A phenylalanine, set in a loop between a proline and a cysteine, marked this site on a DUF3299 domain-containing protein from Rhodobacterales. The binder was an antibody Fv, with its heavy chain (HC) and light chain (LC) each numbered sequentially. All structures and binding changes were computed, and none was confirmed by measurement.

Target: MHRRHLLMTLPFLAAPALVRAAPGDADAPIKVRDLYTRARGFSDLAQARDGRRISVSGYMAPPLKAQSRFFVLTGRPMAVCPFCESDAEWIEDILPVQTKRIVDPVYYTVGIAARGVLNLGSFTDPETGFVGQMRLTDASFDN

Starting design: VH: DVQLQESGPSLVKPSQTLSLTCSVTGDSVSKGYWSWIRKFPGNRLEYMGFVYFGNIKFYNPSLKSRISITRDTSKNQYYLDLNSVTTEDTATYYCANRSLRYWGQGTLVTVSA VL: DIVLTQSPATLSVTPGNSVSLSCRASQSISSRLHWYQQKSHESPRLLIKYASTLLSGIPSRFSGSGSGTDFTLSINSVETEDFGMYFCQQSYLMPFTFGGGTKLEIK

This is the structural model for those sequences.
Amino acid sequence: MHRRHLLMTLPFLAAPALVRAAPGDADAPIKVRDLYTRARGFSDLAQARDGRRISVSGYMAPPLKAQSRFFVLTGRPMAVCPFCESDAEWIEDILPVQTKRIVDPVYYTVGIAARGVLNLGSFTDPETGFVGQMRLTDASFDN
Amino acid sequence: DVQLQESGPSLVKPSQTLSLTCSVTGDSVSKGYWSWIRKFPGNRLEYMGFVYFGNIKFYNPSLKSRISITRDTSKNQYYLDLNSVTTEDTATYYCANRSLRYWGQGTLVTVSA
Amino acid sequence: DIVLTQSPATLSVTPGNSVSLSCRASQSISSRLHWYQQKSHESPRLLIKYASTLLSGIPSRFSGSGSGTDFTLSINSVETEDFGMYFCQQSYLMPFTFGGGTKLEIK
Repeated sequence: MHRRHLLMTLPFLAAPALVRAAPGDADAPIKVRDLYTRARGFSDLAQARDGRRISVSGYMAPPLKAQSRFFVLTGRPMAVCPFCESDAEWIEDILPVQTKRIVDPVYYTVGIAARGVLNLGSFTDPETGFVGQMRLTDASFDN
Repeated sequence: DVQLQESGPSLVKPSQTLSLTCSVTGDSVSKGYWSWIRKFPGNRLEYMGFVYFGNIKFYNPSLKSRISITRDTSKNQYYLDLNSVTTEDTATYYCANRSLRYWGQGTLVTVSA
Repeated sequence: DIVLTQSPATLSVTPGNSVSLSCRASQSISSRLHWYQQKSHESPRLLIKYASTLLSGIPSRFSGSGSGTDFTLSINSVETEDFGMYFCQQSYLMPFTFGGGTKLEIK
């Protein structure tokens, strides 16, 4: 009988070598989907970044309201306002963005990076009436 | 074949909360938009708001944070709560789907002492 | 908010005649304008979506036209079941808004 069937109590991999190089740093921008779990709760990444300034890549949905400091960043291009009318379309990967300045809209096919302070939790945008579960505040974007 | 049906009290006293239920058959409230609209005496229609996938919502700013729209996916229902009502909230209340193609029958709610 | 102005407020018509109802938007809404009929004690019924697309089951005497700010609902040869209220509604920006309505009544 082999007494040396050791329980491997500590399968160590080189965890410290990749802490700084994790995706979402300078080389791998955060995508909208990275902020959610499959169950549509807040991901570990989102929770770790709550209250911090981050950059998230995506697309600008057509505006909910003209001349506002608000837009919705989407995980894929959306030709129509995702909340206004789309009988066949579902969009799960969204990030509300409250901007510093009135949004100058960008065409929905253009990839952008939105930068702002991540806030987890329920909010209502006072200009548009949009209610969401997370947002970027003090935000801007570029393409 | 989506069907919607409103239910709730027909009389509410001022300062109370108006609470309505929309029961949906033929589609799931867990997907898409589910809206509330009201029609005042004199035929003025007001879009009140919606609940959407992922607990995203829209509330018409004209309602000044008095509105809450919630859902219960296990019952396939969604709800309207309008707090601090006045006689000016007397209206026929409709639930409707996202394209406003399918509407409930409407329910008249009178706000009166 | 986008304001939709419907005119006239009331149209009196003899059955068999044709009518046009106007809806004017306070800004361009492209073609995202929809028309509803509401008869007494009924819920609104969608007739036309996207300015000109007639819904299945709506009589062909109904048609819609326009884009931008000016929209028209036309009823060719009005029938007695057509009397009631007509509303336009925009879905271009939130909140969705409705026109004040046109009452179509028998002359």

## Variant 1: HC Arg98 to Lys

In CDR-H3, HC Arg98 lay against target Ser86 and hydrogen-bonded to its backbone. The change to Lys was predicted to be tolerated. Lys still touched Ser86 and bonded to the Glu85 backbone instead, so either basic side chain seemed adequate.

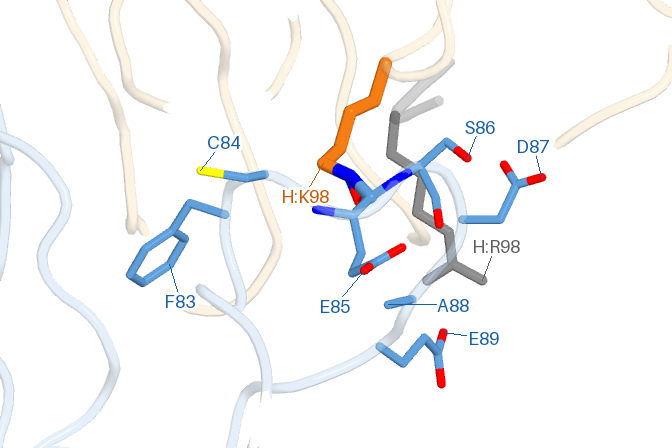
HC Arg98 to Lys near target Glu85 and Ser86, with the old side chain gray, the new orange and target residues blue. Dashes in these pictures mark polar contacts in a single prediction; only those that persist from model to model count as bonds in the text.

## Variant 2: HC Phe58 to Leu

HC Phe58, in CDR-H2, rested on target Thr128 and Gly129. With Leu, predicted binding was weaker. The side chain shifted to target Leu64 and Phe130, which apparently did not make up for the ring's contacts.

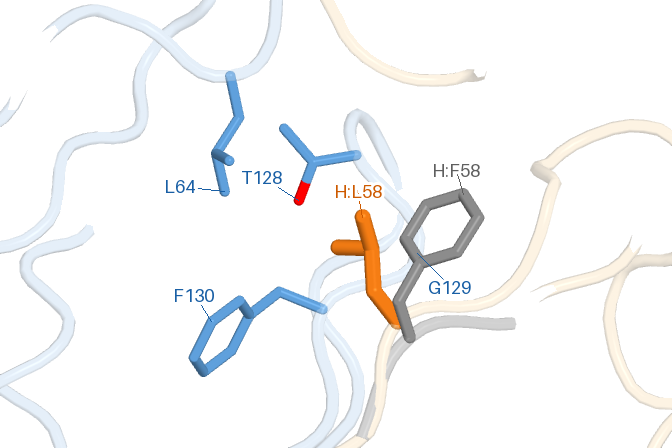
HC Phe58 to Leu among target Leu64, Thr128, Gly129 and Phe130.

## Variant 3: HC Ser30 to Ala

HC Ser30, in CDR-H1, had no lasting contact with the target. Ala left predicted binding about the same and likewise found no partner.

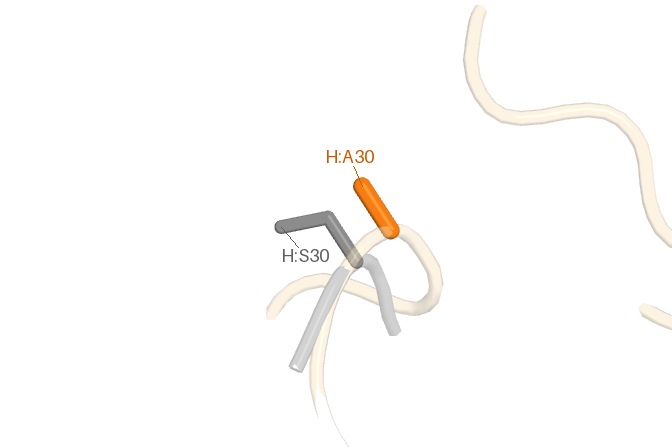
HC Ser30 to Ala, with no target residue close enough to draw.

## Variant 4: HC Tyr33 to Trp and HC Asn55 to Lys

HC Tyr33 touched target Phe83 and hydrogen-bonded to the backbone of Pro82 and Phe83. HC Asn55 lay against target Gln133, with a backbone hydrogen bond. Together the changes were predicted to be damaging. The complex could not be modelled reliably, and neither change could be blamed alone.

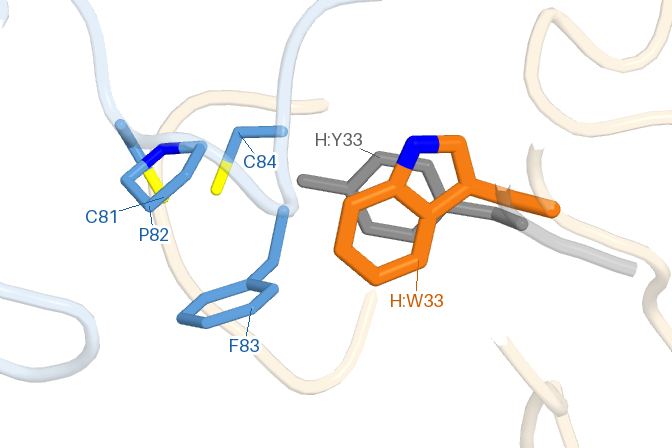
HC Tyr33 to Trp beside target Pro82 and Phe83.

## Variant 5: HC Ile56 to Val

HC Ile56 nestled among target Phe83, Ile94 and Phe130. Val was predicted to be tolerated. It lost Phe83 but kept the other two, which seemed sufficient for this hydrophobic patch.

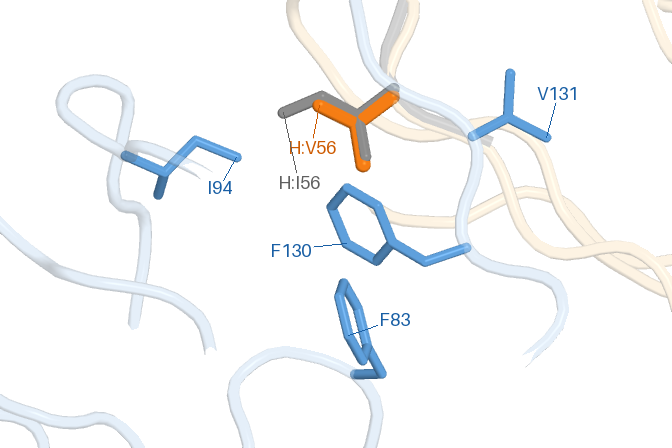
HC Ile56 to Val near target Phe83, Ile94 and Phe130.

## Variant 6: HC Lys57 to Gly

HC Lys57 touched target Val131, and their backbones were hydrogen-bonded. The Gly variant was predicted to bind far more tightly and became the current lead.

The backbone bond survived. HC Pro61 reached target Thr128, LC Arg32 bonded to the Cys84 backbone and LC Tyr50 to Ser86, although packing on Glu85 and Lys65 was lost. Glycine's conformational freedom may have let CDR-H2 settle better against the target strand.

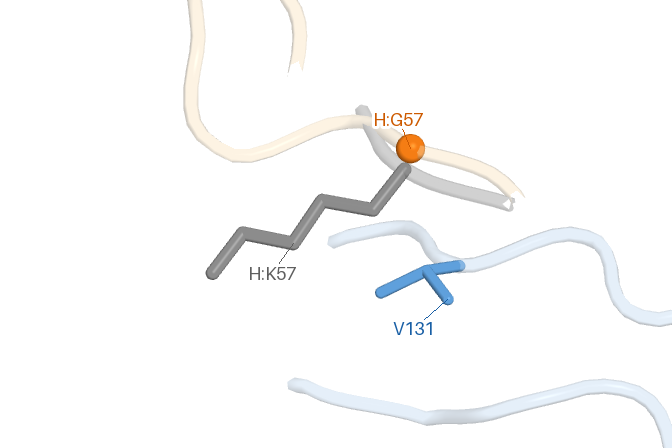
HC Lys57 to Gly beside target Val131.

## Variant 7: HC Phe58 to Leu, with Gly57

In the current lead, HC Phe58 still covered target Thr128 and Gly129. Leu was predicted to impair binding here too. It again moved to Leu64 and Phe130, while HC Ile56 lost target Phe83, suggesting that Leu disturbed the neighboring packing.

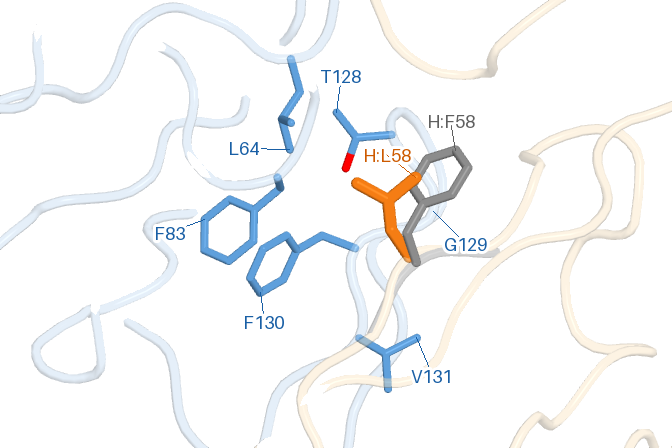
HC Phe58 to Leu near target Leu64, Thr128, Gly129 and Phe130.

## Variant 8: LC Phe96 to Trp

LC Phe96, in CDR-L3, sat against target Cys84. The Trp variant was expected to be a weaker binder. Trp kept that contact, but LC Leu93 lost target Leu64 and LC Arg32 lost its bond to Cys84. The larger ring may have crowded its neighbors.

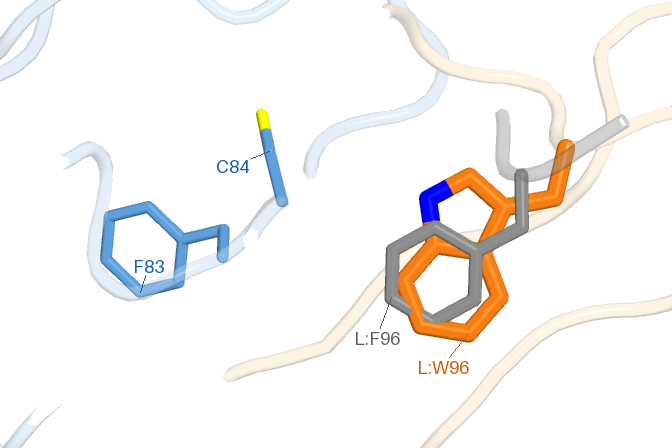
LC Phe96 to Trp beside target Phe83 and Cys84.

## Variant 9: HC Phe58 to Val and LC Phe96 to Lys

These two rings had touched target Thr128 and Gly129 (HC Phe58) and Cys84 (LC Phe96). With both replaced, predicted binding was stronger, and the variant became the current lead.

Val58 met target Phe130, while Lys96 only grazed Cys84. LC Met94 now packed against Cys84, and HC Tyr33 against target Pro82. Removing bulk may have allowed a better fit, but neither change could be credited separately.

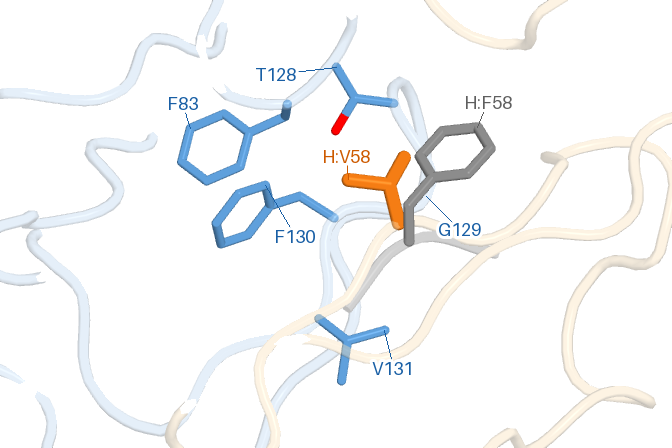
HC Phe58 to Val near target Thr128, Gly129 and Phe130.

## Variant 10: HC Arg98 to Lys, in the current lead

HC Arg98 now touched target Ser86 and bonded to the backbone of Pro82, Glu85 and Ala88. Lys was again predicted to be tolerated. It bonded to the backbone of Ser86 and Ala88, suggesting that this loop offered a flexible donor several equivalent partners.

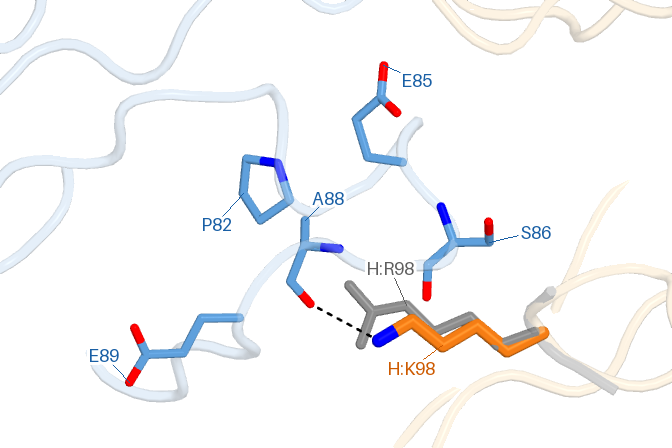
HC Arg98 to Lys near target Pro82, Glu85, Ser86 and Ala88.

## Variant 11: LC Ser91 to Asn

LC Ser91 hydrogen-bonded to target Glu85. Predicted binding hardly moved with Asn, and Ser was kept. Asn only brushed target Cys84, Glu85 and Ser86, so that bond appeared dispensable.

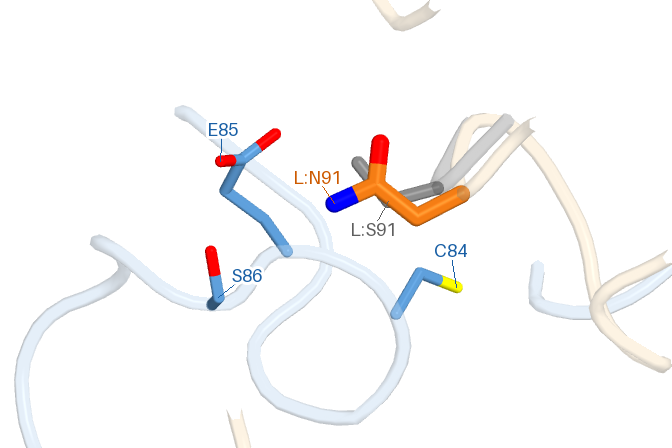
LC Ser91 to Asn beside target Cys84, Glu85 and Ser86.

## Variant 12: HC Gly57 to Asn and HC Tyr59 to Pro

HC Gly57 and Tyr59 paired backbone to backbone with target Val131 and Gly129, respectively, and Tyr59 also leaned on Val131. The double change was predicted to be severely damaging.

Asn57 kept its bond, but Pro59 lost the one to Gly129, and HC Asn55 lost its bond to target Gln133. Proline has no amide hydrogen and suits strand pairing poorly, though losing glycine may also have contributed.

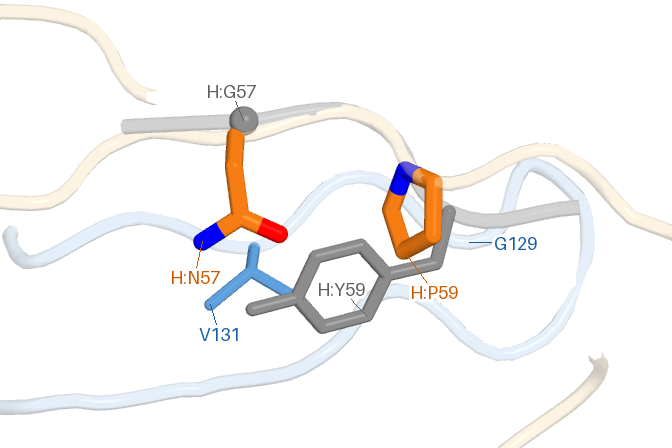
HC Gly57 to Asn and Tyr59 to Pro beside target Gly129 and Val131.

## Variant 13: HC Lys31 to Leu and HC Phe53 to Tyr

HC Lys31 skimmed target Trp90, while HC Phe53 contacted Arg40, Trp90 and Glu92. This variant was predicted to bind far more weakly. Leu31 had no stable partner and Tyr53 retained only Arg40. Losing contact with Trp90 was a plausible cause, but the two changes were not separated.

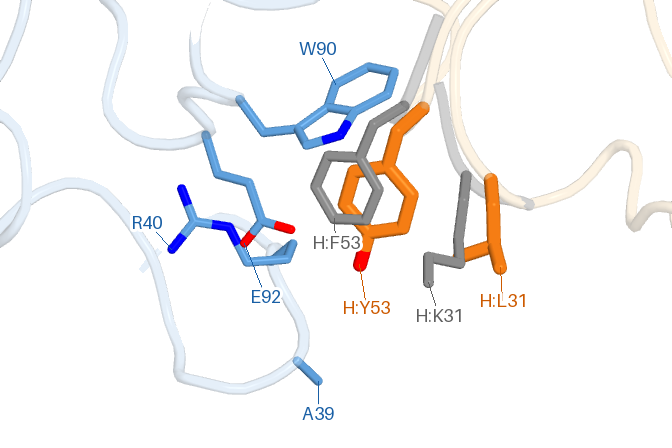
HC Phe53 to Tyr and Lys31 to Leu near target Arg40, Trp90 and Glu92.

## Variant 14: HC Gly57 to Thr

HC Gly57 met target Val131 through its backbone alone. With Thr, predicted binding was far weaker. That bond remained, but HC Tyr33 lost its packing on target Pro82 and Phe83 and its bond to Pro82. As with Lys and Asn, a side chain here may have constrained how CDR-H2 sat.

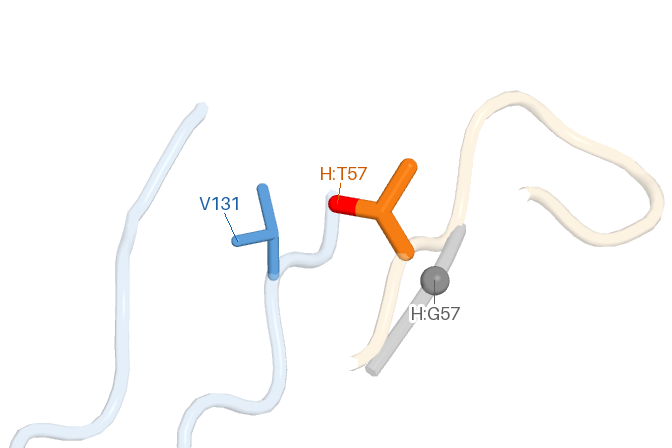
HC Gly57 to Thr beside target Val131.

## Variant 15: LC Leu93 to Phe

LC Leu93, in CDR-L3, touched only target Leu64. Phe was predicted to improve binding, and the variant became the current lead. The ring spread across target Pro63, Leu64, Lys65 and Ala66, probably burying more of this loop. LC Arg32 also gained a salt bridge with target Asp87.

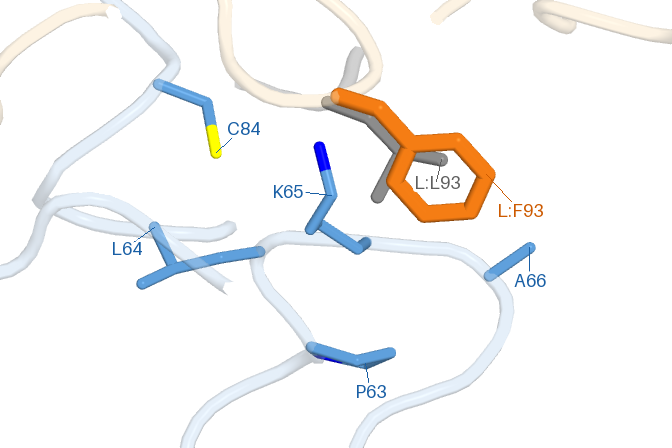
LC Leu93 to Phe against target Pro63, Leu64, Lys65 and Ala66.

## Variant 16: LC Lys96 to Met

LC Lys96 had only slight contact with target Cys84. The Met variant was expected to be a weaker binder. Met packed against Cys84, but the LC Asp1 salt bridge to target Lys65 and the LC Ser91 bond to Glu85 disappeared. A positive charge may have suited the nearby acidic loop better than extra hydrophobic contact.

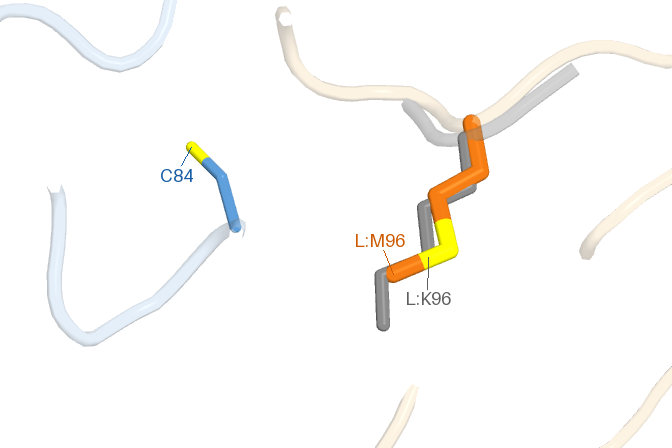
LC Lys96 to Met beside target Cys84.

## Variant 17: HC Gly32 to Ala

HC Gly32 lay at the fringe of target Trp90. Ala was predicted to be tolerated but was not kept. It remained just as marginal, and a new contact between HC Tyr33 and Trp90 brought no evident benefit.

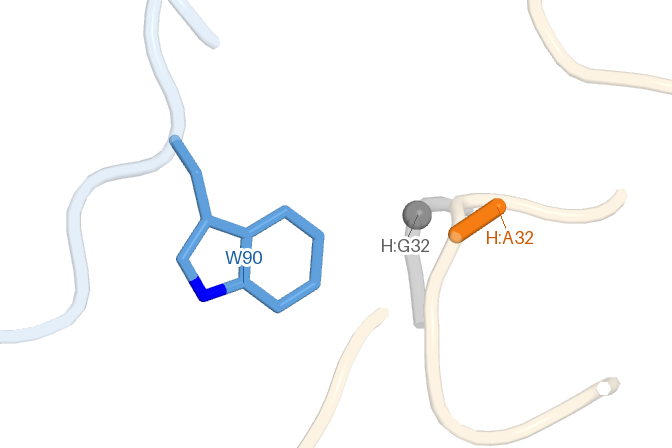
HC Gly32 to Ala beside target Trp90.

## What this target wants

The best design carried HC Lys57 to Gly, HC Phe58 to Val, LC Leu93 to Phe and LC Phe96 to Lys. It was predicted to bind far more tightly than the start, with a confidently modelled interface.

Final design: VH: DVQLQESGPSLVKPSQTLSLTCSVTGDSVSKGYWSWIRKFPGNRLEYMGFVYFGNIGVYNPSLKSRISITRDTSKNQYYLDLNSVTTEDTATYYCANRSLRYWGQGTLVTVSA VL: DIVLTQSPATLSVTPGNSVSLSCRASQSISSRLHWYQQKSHESPRLLIKYASTLLSGIPSRFSGSGSGTDFTLSINSVETEDFGMYFCQQSYFMPKTFGGGTKLEIK

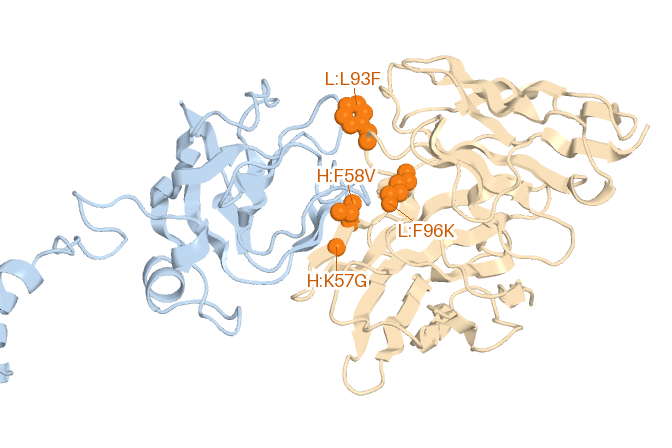
The final complex, with the target pale blue, the binder pale orange and changed side chains as orange spheres.

The predictions favored a CDR-H2 paired with target Gly129 and Val131 through its backbone, with Gly at HC 57 and Tyr retained at HC 59. Aromatic HC Phe50, Tyr52 and Phe53 covered target Phe83 and Trp90, while Ile or Val at HC 56 served Ile94 and Phe130.

Around target Glu85 to Asp87, the models favored basic and hydrogen-bonding side chains: Arg or Lys at HC 98, with LC Arg32 and Tyr50. Lys at LC 96 was favored alongside Val at HC 58. The loop around target Leu64 preferred a broad ring at LC 93, next to the backbone bonds of LC Met94.

The predictions argued against a side chain at HC 57, Leu at HC 58, and Trp or Met at LC 96. They also disfavored three HC pairs, whose members remained untested singly: Trp33 with Lys55, Asn57 with Pro59, and Leu31 with Tyr53.